The target is glycosyltransferase family protein 64 C3 from Arabidopsis thaliana. Its site is built mostly from helices and loops, with many arginines among acidic residues and a few nonpolar ones. The binder is a 123-residue nanobody. All structures and binding effects here are predictions, and experiments might show something different.

Target sequence: DPDPCDATNQREFQKLRSDQITVLINGYSEYRIPLLQTIVASYSSSSIVSSILVLWGNPSTPDQLLDQLYQNLTQYSPGSASISLIQQSSSSLNARFLPRSSVDTRAVLICDDDVEIDQRSLEFAFSVWKSNPDRLVGTFVRSHGFDLQGKEWIYTVHPDKYSIVLTKFMMMKQDYLFEYSCKGGVEMEEMRMIVDQMRNCEDILMNFVAADRLRAGPIMVGAERVRDWGDARNEEVEERVRDVGLSSRRVEHRKRRGNCIREFHRVMGKMPLMYSYGKVVNSVGEQGLCRKAGKLVFCDRD

Starting nanobody: QVQLVESGGALVQPGGSLRLSCAASGFTFSDYWMSWYRQAPGKEREWVAGISGSGGYTYYEDSVKGRFTISRDDARNTVYLQMNSLKPEDTAVYYCARELYYDSSGEGYFDYWGQGTQVTVSS

Folding the sequences together gives this model.
């Protein structure tokens, strides 16, 4: 789009499609193209997906490879979803949240090119989102925390609460694209620059935007099947990088994302992130009901 | 084509200081985050310190914070690690690494490494 922040791109929520979603998938690595094609085919097979936009961020990818990728995406993806391949003008992580005139759905799914989720779980997440359209809804969560000894905000995992949904799978209302990319004045401009400097943390910043606007935390949903191919133990990791211990890479990552949280707090002058304390699941057994001999009964019944 | 060459490793006494250097070539140095890692015998390579492309952000593993300082000189395409108050547990081969672009889900990639330089701290 020539001007992603043009007012004509910000349509009223009530005029947008309510029965389907638009999927925005980042792509960068040529090694992940086969997996990306599989993930797009999977999303396209769902009747709730209106369109899939593959956002290609690697400027050095040959045009011939991108042409072949687009042909494969459209040829081998079932269903009626429209598929677009968009070569982004920059490698900025902020660009994944740009508003686009082709997005005509109330809900947008932001996802990575290395996470697979089954169809029933995708549809369940959408059902949860429809009941909570102002909330971020996702399957991967993390937390902010305050380190009392160091007197600083940190990025962490708590066993019983969370405040941050990851862009591995993040469903949200379309309005947040405009809030992130087009609004908030000099504060948001500075925070987007911090994302660019860190080459990280656009997902954390979106969580700040949503929490500040809504004054509520995100919602974690369970999935029946999810595969995270982005784990450092996957074959797409170069041989040289495999010598680094997984715990050491996670320490560096946590420190960088903690710094993002501290910088966003400094710029805003407040901590808008809110904790949530629950996981919404689509499972009869997890609700105390079990299927026995084709009937729903309480799990503790003989 | 991309090369990272570490130097400055030595044998020092506890409490001593060393300055490691990593000379970089074959790429636009100022565009990349750089890190130092170390590997003691029989252990995994562990992250020590990192520095942003602009030099405005530095990060340290907890056990070296306050003792080690990472810095960069873009005119010389060099990353430094100033190590003060050295302890025997700092004994390791030290490597510098260039950060590749990575996904936002939590893992950075380091696509080029130096050969390493040995630091030994013993009395």

Numbering runs sequentially along each chain, without an antibody scheme. Target residues are labelled as such, and all others are the nanobody's. Each candidate is made from and compared with the reference, the best design so far.

The first candidate makes G50->D in CDR2, where the glycine has no stable contact. It is probably a neutral change, and is not kept. D50 forms a salt bridge with target R256, but the pose shifts and V244 of the target loses contact with Y37, which may offset the gain.

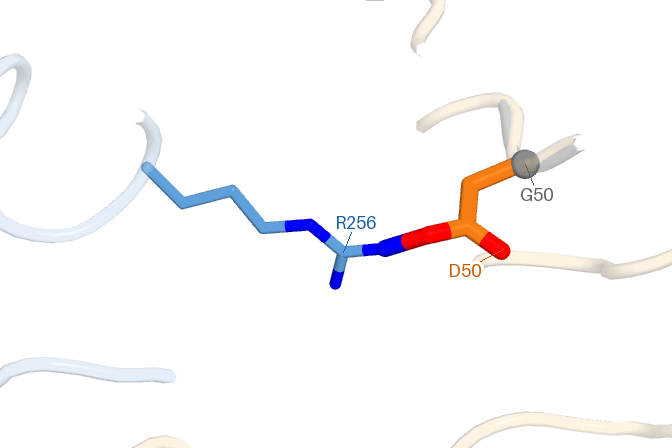
G50->D beside target R256, with the old residue gray, the new one orange and the target blue. Only one of the repeated predictions is pictured each time, with dashes for its possible hydrogen bonds; the description keeps to bonds found in a majority of the models.

Next come N84->D, at a framework position without target contact, and S105->G in CDR3, where the serine grazes target D112, K168 and H253. The pair is predicted to preserve affinity, so the reference stands. D84 touches nothing, and a hydrogen bond from the G105 backbone to target H253 apparently adds little in a shifted pose.

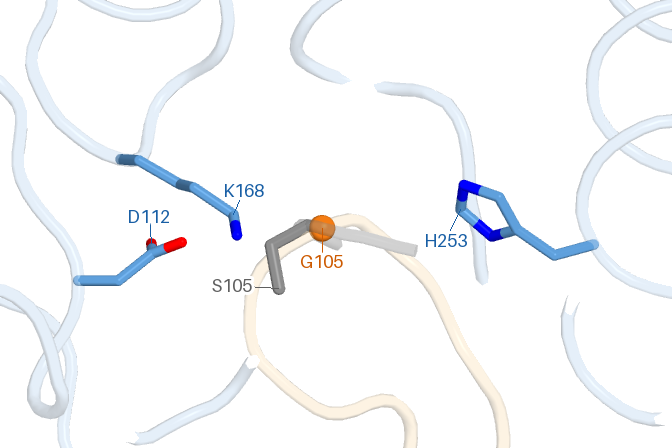
S105->G with target D112, K168 and H253.

S105->D replaces the same serine, alongside G106->K, where the backbone hydrogen-bonds to target H253. I'd call this a predicted winner, and it becomes the reference. K106 retains that bond and pairs with target E202, while D105 pairs with target R233. These salt bridges plausibly outweigh nearby like charges (target R96 and D114), though neither substitution is tested alone.

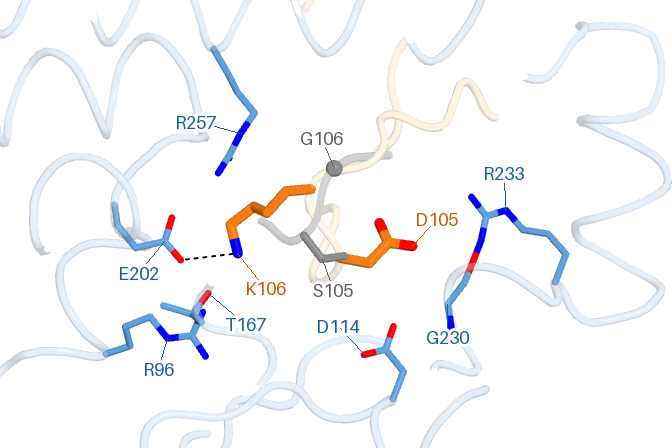
S105->D and G106->K among target R96, D114, E202 and R233.

Framework A49->S comes with Y59->F in CDR2 and D103->G in CDR3. In the reference, only Y59 has stable contacts, against target K255 and R256. The result is probably a better binder, and all three carry forward. F59 also reaches target M198 and N259, G103 brushes target L93, and S49 makes no contact. Broader ring packing or a more flexible loop could be responsible.

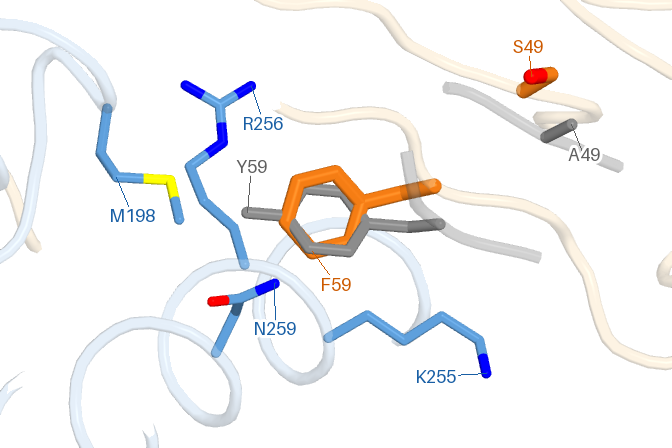
Y59->F and A49->S, with target M198, K255, R256 and N259.

Y37->V shrinks a framework residue that rests against target V244. The variant is expected to preserve affinity and is set aside. Valine still reaches target V244, suggesting that this nonpolar contact does not require a ring.

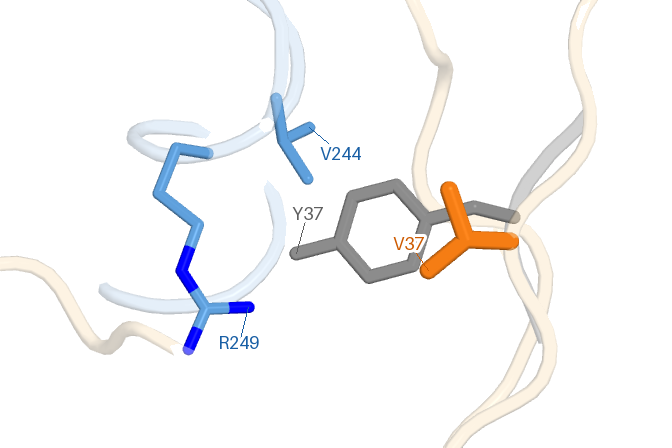
Y37->V near target V244 and R249.

S104->G removes a CDR3 hydroxyl that hydrogen-bonds to target E202 and D203. I'd call it neutral for predicted binding, and the serine stays. The G104 backbone bonds to target N200, E202 and R257, perhaps compensating for the missing side chain.

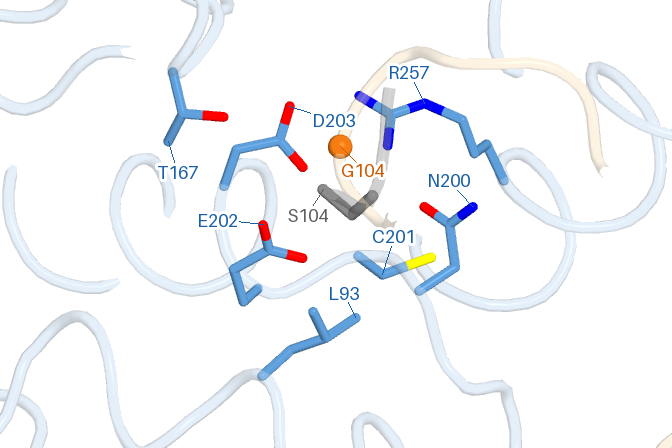
S104->G among target N200, E202, D203 and R257.

Y37->V and G50->D now come together, replacing the tyrosine against target V244 and the contact-free glycine. This is probably a far better binder, and it becomes the reference. V37 keeps its contact, F110 joins it on target V244, and D50 bridges to target R256 despite lying near target E252. Each substitution alone looks neutral, so they may cooperate. However, G50->D alone is tested only on the starting design, so the intervening changes could also matter.

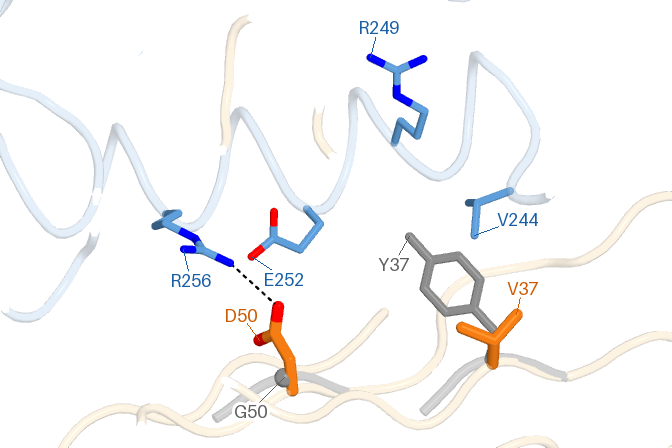
G50->D and Y37->V with target V244, R249, E252 and R256.

N84->D returns by itself, at a framework position still lacking target contact. The candidate is predicted to preserve affinity and is not adopted. D84 finds no partner either, which likely explains the indifference.

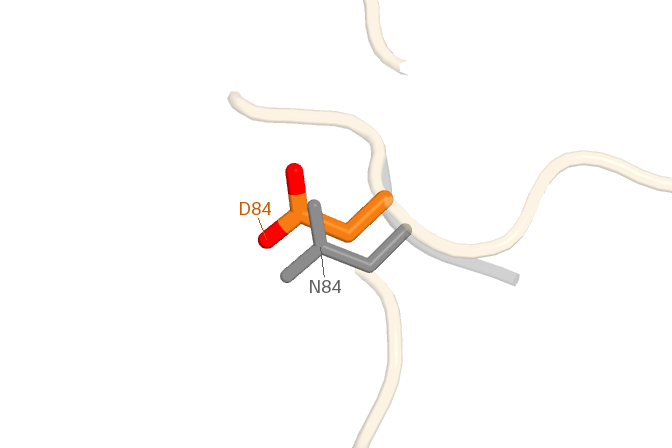
N84->D, with no target residue near enough to draw.

Framework R45->L is paired with S104->G. R45 makes a salt bridge with target D243 and a backbone bond with target G245, while S104 leans on target N200. I'd expect neutral binding here, so the reference holds. L45 settles against target L246 and the G104 backbone bonds to target E202 and R257, seemingly an even trade.

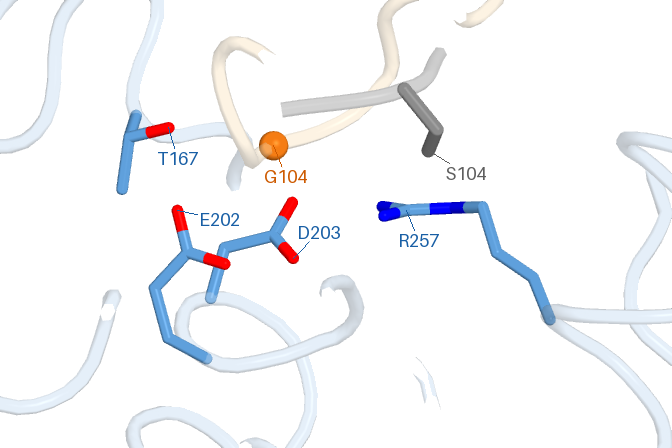
S104->G with target T167, E202, D203 and R257.

S104->L puts a larger, nonpolar side chain where serine touches target N200. This is probably a neutral change, and is left behind. The pose shifts and leucine meets the same residue, so its bulk appears to buy nothing.

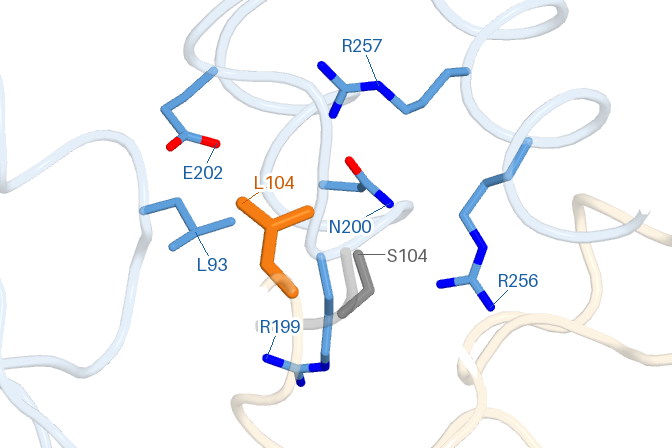
S104->L near target L93, R199, N200 and E202.

R76->K and P88->A alter framework positions without target contacts, while Y101->F alters a CDR3 ring lying against target S91 and R199. The variant is modelled as affinity-preserving, and none of it is kept. K76 and A88 remain unengaged, and F101 retains target R199, suggesting that the hydroxyl is dispensable.

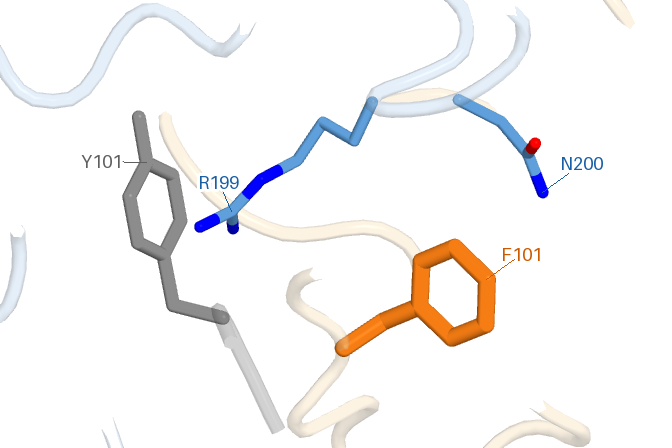
Y101->F beside target R199 and N200.

K87->R, at a framework position with no target partner, accompanies S104->G, which again removes the serine against target N200. I'd call this a slight predicted winner, and both carry forward. R87 makes no contact, the G104 backbone bonds to target E202 and R257, and G108 gains a backbone bond to target R249. Since S104->G looks neutral in earlier candidates, the contacts do not clearly explain this small gain.

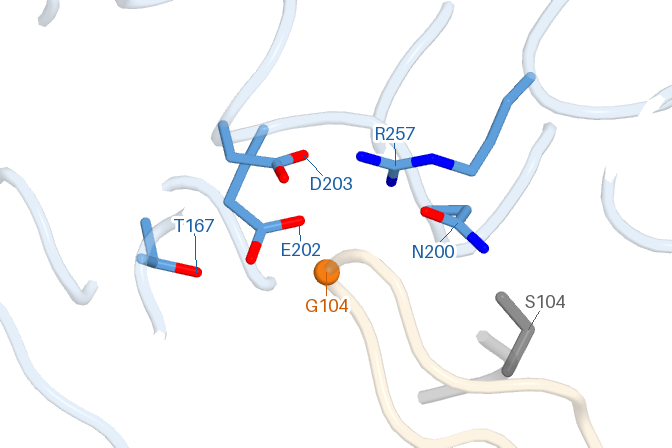
S104->G with target N200, E202, D203 and R257.

W33->M in CDR1 comes with D105->K and F110->K in CDR3. W33 contacts target Q197, M198, R199 and R256, D105 now bridges to target R142 and R257, and F110 touches target V244. The change is probably neutral, leaving the reference in place. In a shifted pose, M33 keeps only target R256, while K105 pairs with target D203 and K110 with target E252. The new salt bridges may balance the lost contacts.

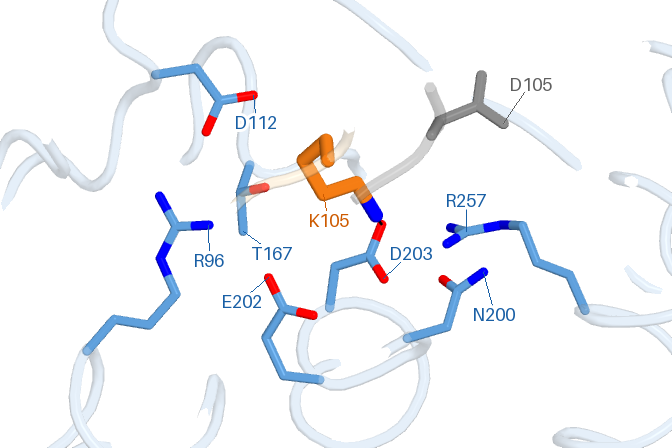
D105->K among target D112, E202, D203 and R257.

D105->W replaces that same aspartate, which also hydrogen-bonds to target Y155 and H253. This variant is predicted to preserve affinity and is not retained. The pose shifts, and W105 lies against target L35, W229, E235 and R240, apparently exchanging charge pairing for packing elsewhere.

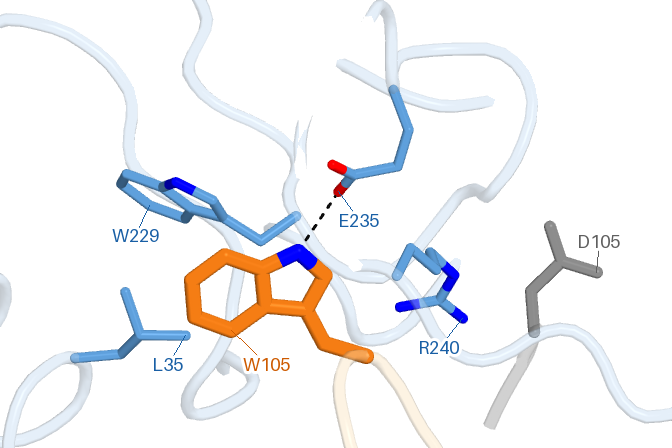
D105->W with target L35, W229, E235 and R240.

The best design overall carries Y37->V, A49->S, G50->D, Y59->F, K87->R, D103->G, S104->G, S105->D and G106->K. It is predicted to bind far better than the starting nanobody, and its interface is modelled with confidence.

Final nanobody: QVQLVESGGALVQPGGSLRLSCAASGFTFSDYWMSWVRQAPGKEREWVSDISGSGGYTFYEDSVKGRFTISRDDARNTVYLQMNSLRPEDTAVYYCARELYYGGDKEGYFDYWGQGTQVTVSS

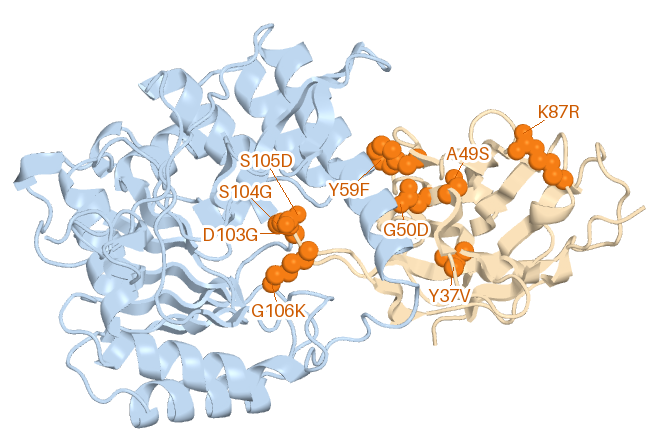
The final complex, with the target pale blue, the nanobody pale orange and side chains that differ from the start as orange spheres.

Against this target, the predictions favor acidic side chains facing its basic ones: D50 and E99 at target R256, D62 at target K255, D105 at target R142 and R257, and E107 at target R250. K106 supplies the opposite charge for target D112 and D114. Aromatic residues provide much of the packing, with W33, Y57 and F59 around target M198, W47 against target E252 and K255, and F110 and W113 on target V244.

The largest predicted gain comes from a small nonpolar residue at 37 together with aspartate at 50, so avoid dismissing substitutions that look neutral alone. Position 104 needs no side chain, and 105 tolerates quite different ones when the pose adjusts. No candidate is clearly predicted to be worse, so the evidence on what to avoid concerns wasted effort: extra bulk at 104 or 105, swaps that merely trade one contact for another, and added charge at the noncontacting position 84 bring no predicted gain.